The starting design is a 64-residue minibinder that lays two helices against its target, a response regulator from Bacteroidota. All structures and effects on binding described here come from computation, not from measurement.

Target sequence: MEVSIYWSIKSKQYYQYLFYLYRLIWKPIKKLLFIDDEPSLLELAPLMFDEYEVLASNAAGSILNLIEKFNPDIILLDIFMRMGGGLDICQTIKSHPKYASIPVLLMTAGTIKEEFYQYGADGIIEKPFDTPAVMMQISSLIE

Starting binder sequence: RRPLTPEDYTKIRIFLAAVTGLELIERYLDENGLSAEGNPEIGEAMEALRAIIEAVAAYLRARQ

The predicted pose of the binder on its target:
Amino acid sequence: MEVSIYWSIKSKQYYQYLFYLYRLIWKPIKKLLFIDDEPSLLELAPLMFDEYEVLASNAAGSILNLIEKFNPDIILLDIFMRMGGGLDICQTIKSHPKYASIPVLLMTAGTIKEEFYQYGADGIIEKPFDTPAVMMQISSLIE
Amino acid sequence: RRPLTPEDYTKIRIFLAAVTGLELIERYLDENGLSAEGNPEIGEAMEALRAIIEAVAAYLRARQ
């Protein structure tokens, strides 16, 4: 009887919609590497970016070892660390044959300079930043 | 645990502003070849910012 066939088709569409919703709810949590040398900021980064799995580090060791072990989906990187070299770290990441595709957002308290993009930055975050706005910026790069 | 509230976001903004202020002062000192030890009023301002950072961080830490 054709009624049985119509119920089967509607049930299939309903389950396809449920699978779609299920995938939205259970999508993999993205991984955020947060590089800054301010200890309080490192401590609170997981709270500020609580939708992500966050590794906060001052990158005292090798940035490449951190990336290899953590496998981030995005990197937020402070330009003006006391150890120096925030732009050099960005260039190291973007010159790497495996990791160059990872989006890098540079964080700065100063004037945004065109040269920051020459180091391969995918975007700039001005400090002090608005956390919801930064999360929208991240989403635009990794979705 | 509960999601962050608008009050929590306000406190995070205060924290970030204080952190940024410290970074700007440190950059000013570096760019001009100055030190906090040689400029006591600047050093006192930096210590006040550090106190704000710690107080707000302690509040946010306890909130978790």

Helix 1 supplies most of the interface. The binder's Ile12, Phe15 and Leu16 cover a largely hydrophobic patch formed by the target's Ser40, Leu41, Leu44, Met48 and Phe129, while the binder's Thr20 rests on the target's Lys127 and Pro128. Salt bridges join the binder's Arg13, Glu23 and Glu26 to the target's Asp130, Lys127 and Arg82, respectively. From helix 2, Leu60 meets the target's Leu44 and Leu47, and Arg61 pairs with the target's Glu43. Each variant is made by editing the best binder so far, called the parent, and is compared with it.

The first variant combines p.Gly21Ala in helix 1 with p.Ala57Leu in helix 2. The modelled interface improves. Ala57 only grazes the target's Leu44, whereas the longer leucine packs against the target's Ser40, Glu43 and Leu44, plausibly filling space that a methyl group leaves open. Position 21 has no lasting target contact either way, though alanine generally suits a helix better than glycine. The credit cannot be divided, and both edits pass into the new parent.

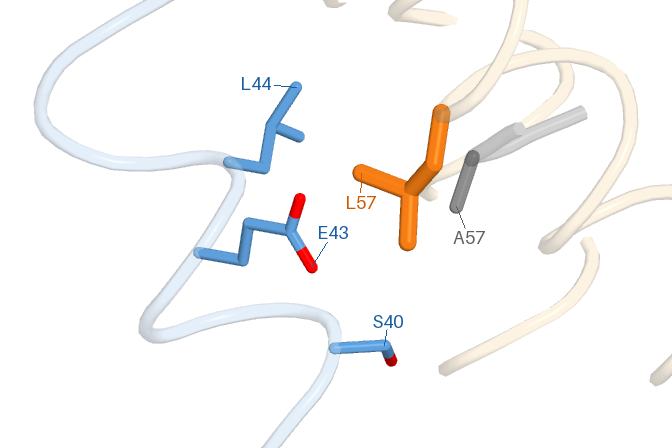
The edit p.Ala57Leu is shown with the old side chain in gray, the new one in orange, and the target's Ser40, Glu43 and Leu44 in blue. Dashes in these pictures mark polar contacts in a single prediction; only those that persist from model to model count as bonds in the text.

With p.Ala62Arg, near the end of helix 2, predicted binding is essentially unchanged. Neither alanine nor arginine engages the target steadily, so the added charge appears to have no partner. The parent is kept.

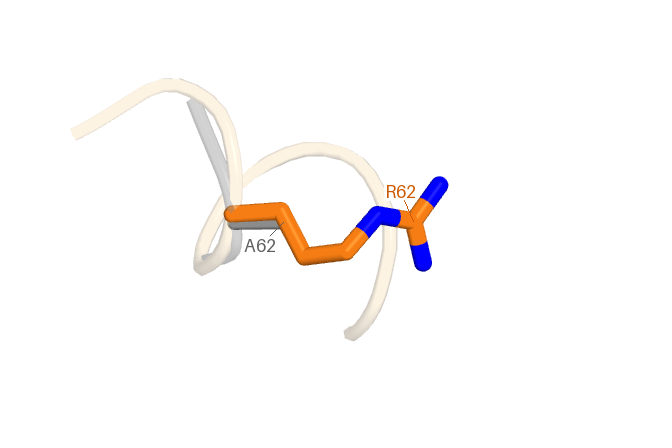
The edit p.Ala62Arg is shown, with no target residue near enough to draw.

The neighboring helix 1 edits p.Leu16Ala and p.Ala17Glu are together predicted to destabilize the complex severely. In the parent, Leu16 lies against the target's Leu44, Pro128 and Phe129, and Ala17 also touches that proline. The variant cannot be placed reliably on the target. Removing hydrophobic bulk and putting a charge beside a nonpolar ring are both plausible causes, and the pair is discarded.

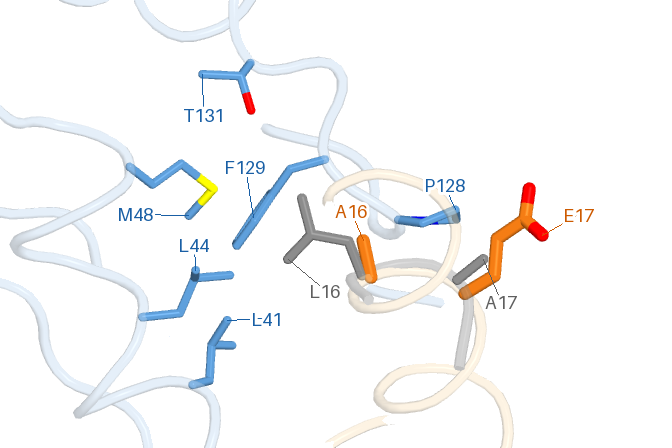
The edits p.Leu16Ala and p.Ala17Glu appear among target residues including Leu44, Pro128 and Phe129.

Next, p.Thr20Gln in helix 1 accompanies p.Leu57His in helix 2, and predicted binding is greatly reduced. Gln20 still touches the target's Lys127 but exchanges the target's Pro128 for Ala109. His57 hydrogen-bonds to the target's Glu43 while giving up the packing on Ser40 and Leu44. The binder's Arg13 also trades its salt bridge for a hydrogen bond to the backbone of the target's Pro128. New polar contacts apparently fail to repay these losses, though neither edit can be blamed alone.

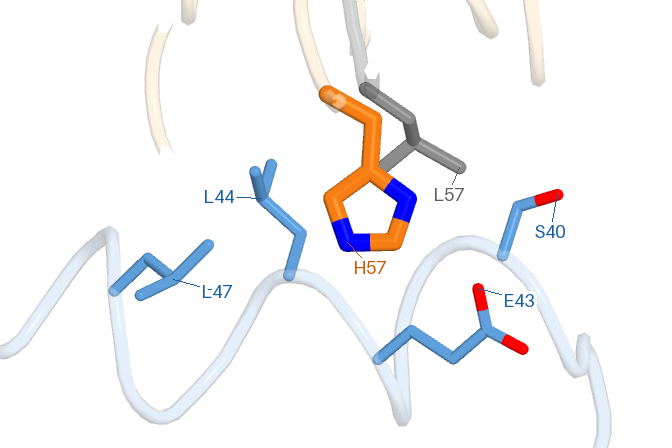
The edit p.Leu57His is drawn beside the target's Ser40, Glu43, Leu44 and Leu47.

Combining p.Arg2Ile in the N-terminal loop with p.Leu16Ile is predicted to diminish binding. Position 2 loses only a glancing contact with the target's Asp50. Ile16 retains the target's Pro128 and Phe129 but no longer reaches Leu44. Isoleucine matches leucine in size and branches closer to the backbone, so shape may matter here as well as hydrophobicity, although the loop edit could contribute. Neither edit is kept.

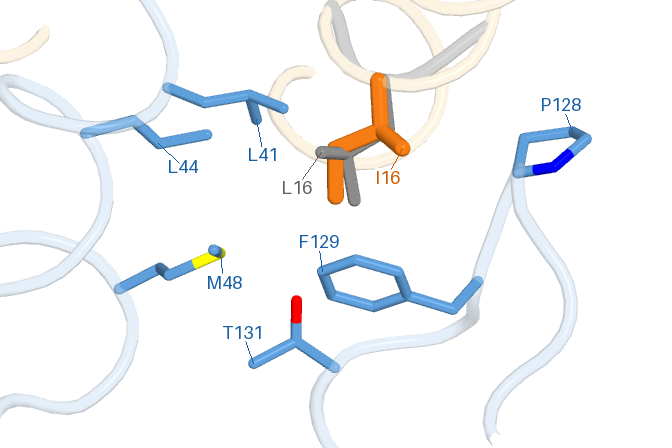
The edit p.Leu16Ile is shown with the target's Leu44, Met48, Pro128 and Phe129 among its surroundings.

When p.Phe15Arg and p.Leu24Tyr are made in helix 1, the modelled interface deteriorates sharply. The parent's Phe15 covers the target's Ser40, Leu41 and Leu44, and its Leu24 touches the target's Ala109. No dependable bound arrangement emerges for the variant. Replacing an aromatic ring with a charged group against the target's leucines is a likely cost, but its effect is not separated from that of the tyrosine.

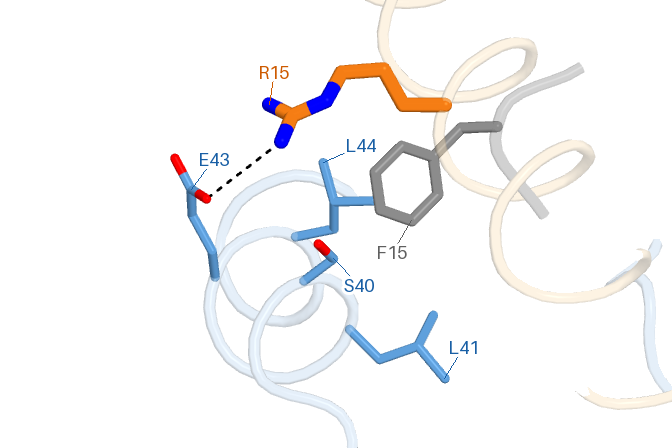
The edit p.Phe15Arg is seen against the target's Ser40, Leu41, Glu43 and Leu44.

The variant carrying p.Glu23Asp in helix 1 and p.Gln64Lys at the C-terminus is disfavored by the calculation. Glu23 forms a salt bridge with the target's Lys127, despite lying near the target's like-charged Asp78. Aspartate, one methylene shorter, holds no steady contact, which suggests that the charge needs sufficient reach. Lys64 also loses glutamine's contact with the target's Leu47, and the binder's Leu24 leaves the target's Ala109, so the cost may be shared.

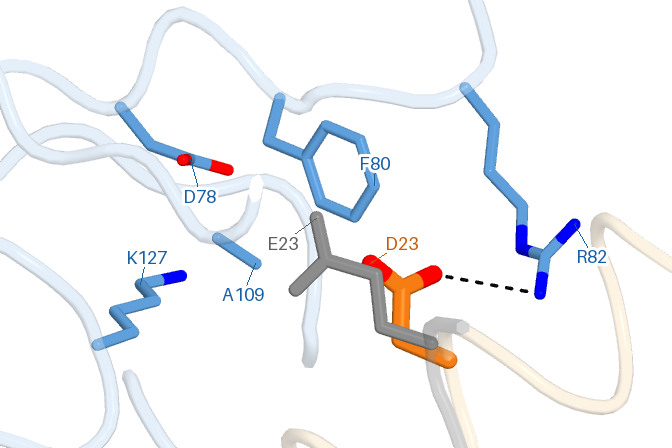
The edit p.Glu23Asp appears with the target's Asp78, Phe80, Arg82, Ala109 and Lys127.

On its own, p.Leu16Ala is predicted to destabilize the complex greatly. Once again the binder has no reliable placement. A methyl group presumably cannot fill the space that leucine occupies among the target's Leu44, Pro128 and Phe129. This edit is therefore sufficient for a loss like that seen when it was paired with p.Ala17Glu, although whether Glu17 alone would be tolerated remains unknown.

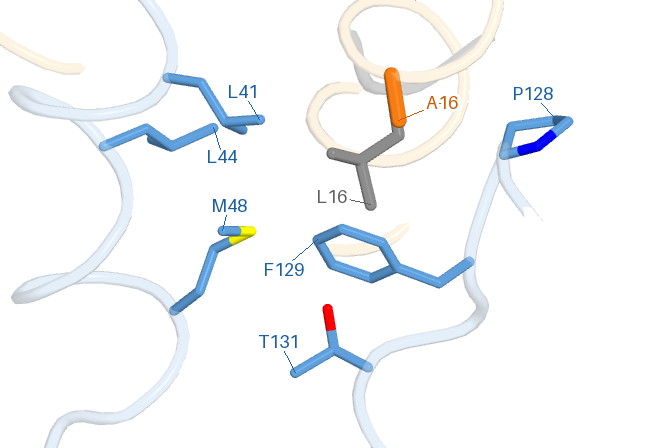
The edit p.Leu16Ala is drawn with the target's Leu41, Leu44, Met48, Pro128, Phe129 and Thr131.

Toward opposite ends of helix 1, p.Tyr9Arg and p.Asp30Glu leave predicted binding about the same. Tyr9 lies on the target's Thr131, Pro132 and Met135, and arginine maintains none of this packing. Position 30 has no regular partner in either form. Small shifts elsewhere, such as the binder's Leu60 settling on the target's Leu44, may compensate, or the tyrosine may simply contribute less than its contacts suggest. The parent stays.

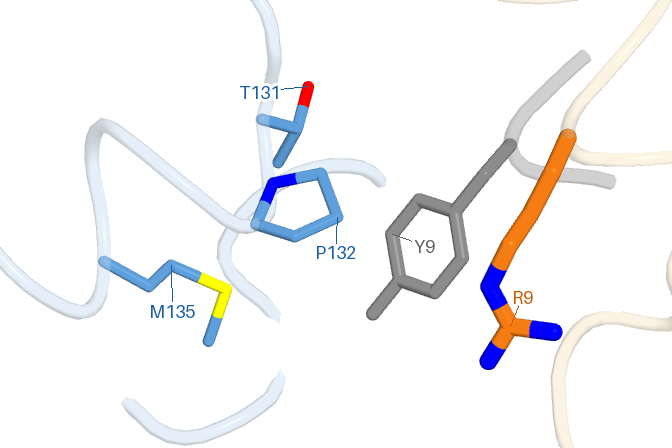
The edit p.Tyr9Arg is shown next to the target's Thr131, Pro132 and Met135.

With p.Pro3Lys in the N-terminal loop and p.Arg61Lys in helix 2, the calculation shows no clear preference. Position 3 gives up a faint contact with the target's Asp50, while Lys61 preserves the salt bridge to the target's Glu43. Either positive side chain seems able to serve there. The binder's Leu16 loses the target's Leu44 without evident cost, a warning against explaining outcomes by that contact alone. The edits are not adopted.

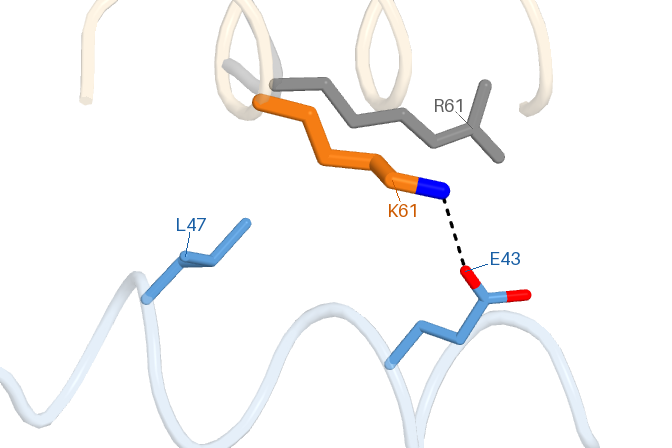
The edit p.Arg61Lys appears beside the target's Glu43 and Leu47.

Pairing the loop edit p.Leu4Ile with p.Leu24Tyr reduces predicted binding. The parent's Leu4 packs against the target's Met48 and Asp50, whereas isoleucine merely brushes the target's Leu47 and Asp50. Tyr24 keeps the contact with the target's Ala109. Looser loop packing or the larger ring could be responsible. Because this loss is milder than that of the earlier Tyr24 variant, p.Phe15Arg probably contributed to the severe result there.

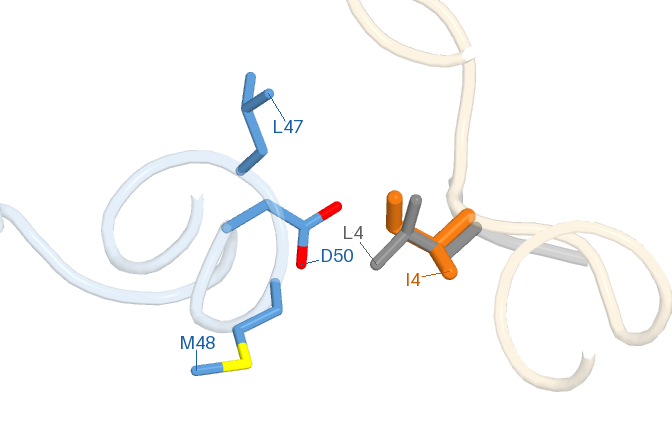
The edit p.Leu4Ile is drawn near the target's Leu47, Met48 and Asp50.

After p.Lys11Ala in helix 1 and p.Glu47Arg in helix 2, predicted binding is effectively unchanged. Neither binder position has a persistent target contact before or after. The binder's Arg50 comes near the target's like-charged Arg82, without an apparent net penalty. Charge seems fairly free to vary at the edited sites, and the parent is retained.

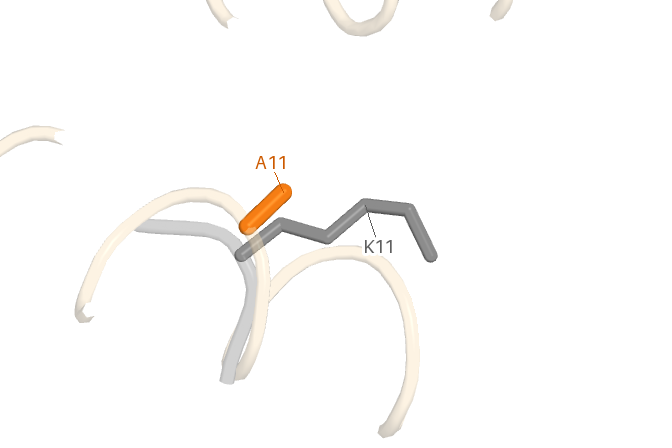
The edit p.Lys11Ala is shown without target residues, as none lies close enough.

The helix 1 edits p.Tyr9Val and p.Leu16Val are strongly disfavored by the calculation. The binder's position becomes too uncertain to assign new contacts. Valine is short and branches next to the backbone, so it may fail to span leucine's site among the target's Leu44, Pro128 and Phe129. Earlier variants point to position 16 as the likelier cause, since losing Tyr9's packing was tolerated, but valine at position 9 is not tested alone.

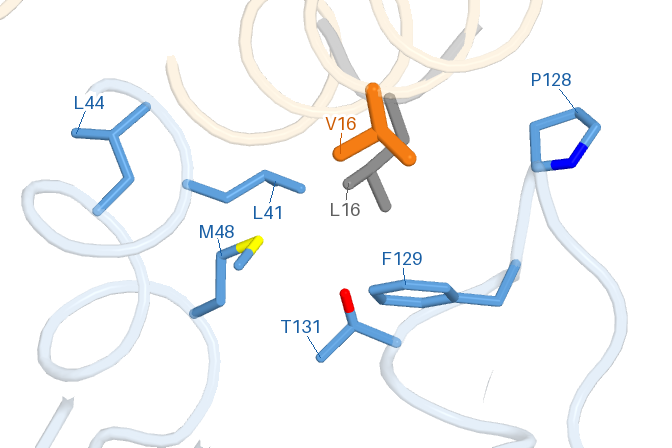
The edit p.Leu16Val is seen among target residues including Leu44, Pro128 and Phe129.

Trimming a helix 2 side chain with p.Ile53Val makes no appreciable difference to the modelled interface. Both residues only skim the target's Ser40, so the removed carbon probably does little for the complex. The parent keeps isoleucine.

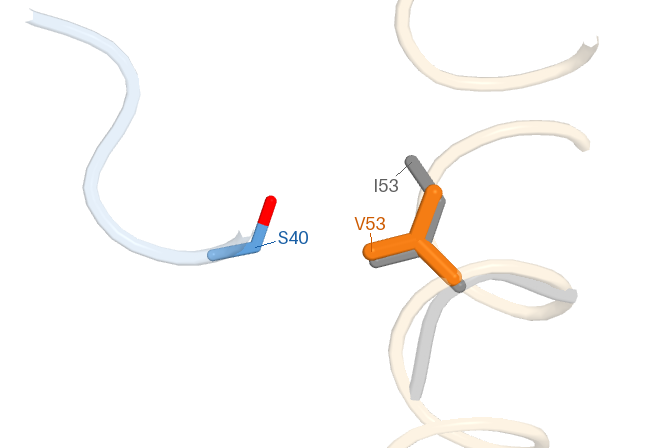
The edit p.Ile53Val appears with the target's Ser40.

The single edit p.Glu26Tyr, in helix 1, is predicted to diminish binding. Glutamate forms a salt bridge with the target's Arg82, and the neutral tyrosine finds no steady contact in its place. Aromatic rings can stack on arginine, but this site appears to prefer a complementary charge. Glu26 stays.

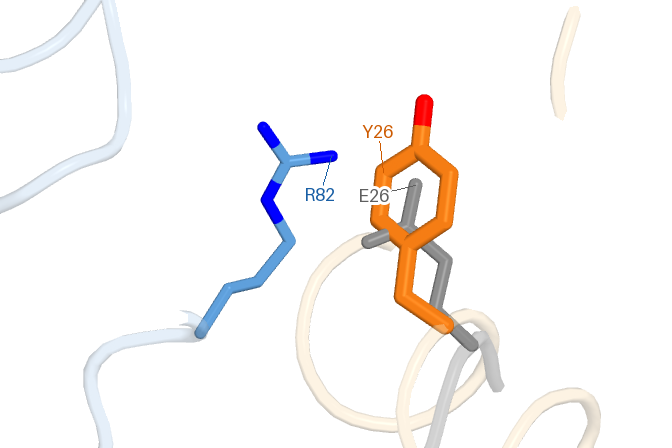
The edit p.Glu26Tyr is shown beside the target's Arg82.

In helix 2, p.Leu60Phe is predicted to boost binding. In the parent, Leu60 makes only marginal contact with the target's Leu44 and Leu47, whereas phenylalanine packs against both. The broader ring plausibly closes a gap over this nonpolar surface. Nearby packing rearranges too, with the binder's Leu4 moving to the target's Leu47 and the binder's Leu16 gaining the target's Met48. The edit is carried forward.

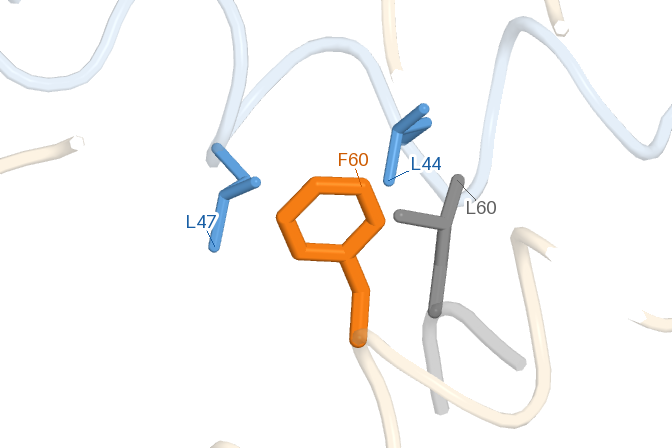
The edit p.Leu60Phe is drawn against the target's Leu44 and Leu47.

The best design overall carries p.Gly21Ala, p.Ala57Leu and p.Leu60Phe. Its predicted binding is greatly improved over the start, and its interface is modelled with confidence.

Final binder sequence: RRPLTPEDYTKIRIFLAAVTALELIERYLDENGLSAEGNPEIGEAMEALRAIIEAVLAYFRARQ

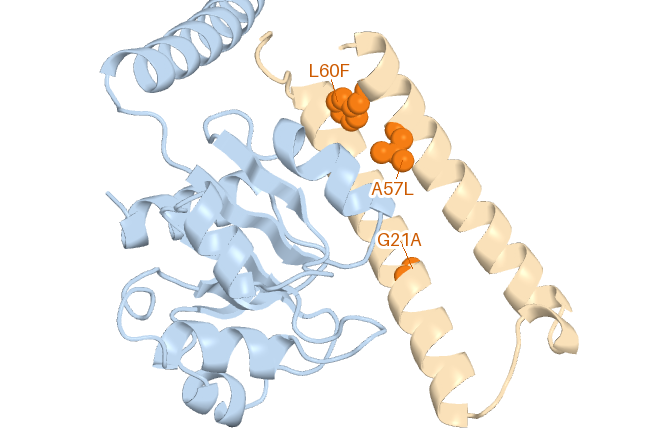
The whole final complex is shown with the target in pale blue, the binder in pale orange, and side chains that differ from the start as orange spheres.

For this target, the predictions favor a binder that covers the hydrophobic surface around the target's Leu41, Leu44, Leu47, Met48 and Phe129 with both helices. On helix 1, leucine at position 16 has the clearest support: alanine alone is very costly, and variants containing isoleucine or valine also fare worse. Phe15 and Thr20 appear worth preserving, as does Leu4 in the loop, though that evidence comes from paired edits. On helix 2, substantial nonpolar side chains are favored, with phenylalanine at position 60 supported directly and leucine at position 57 supported in combination.

Around this core, the predictions favor glutamate at binder position 26 for the target's Arg82, and probably at position 23 for the target's Lys127. Either arginine or lysine at binder position 61 can pair with the target's Glu43, while the edits tried at binder positions 3, 9, 11, 30, 47, 53 and 62 make little difference. The calculations argue against shrinking core side chains, placing charged or polar groups on the hydrophobic patch, and shortening or neutralizing the acidic side chains that reach the target's positive charges.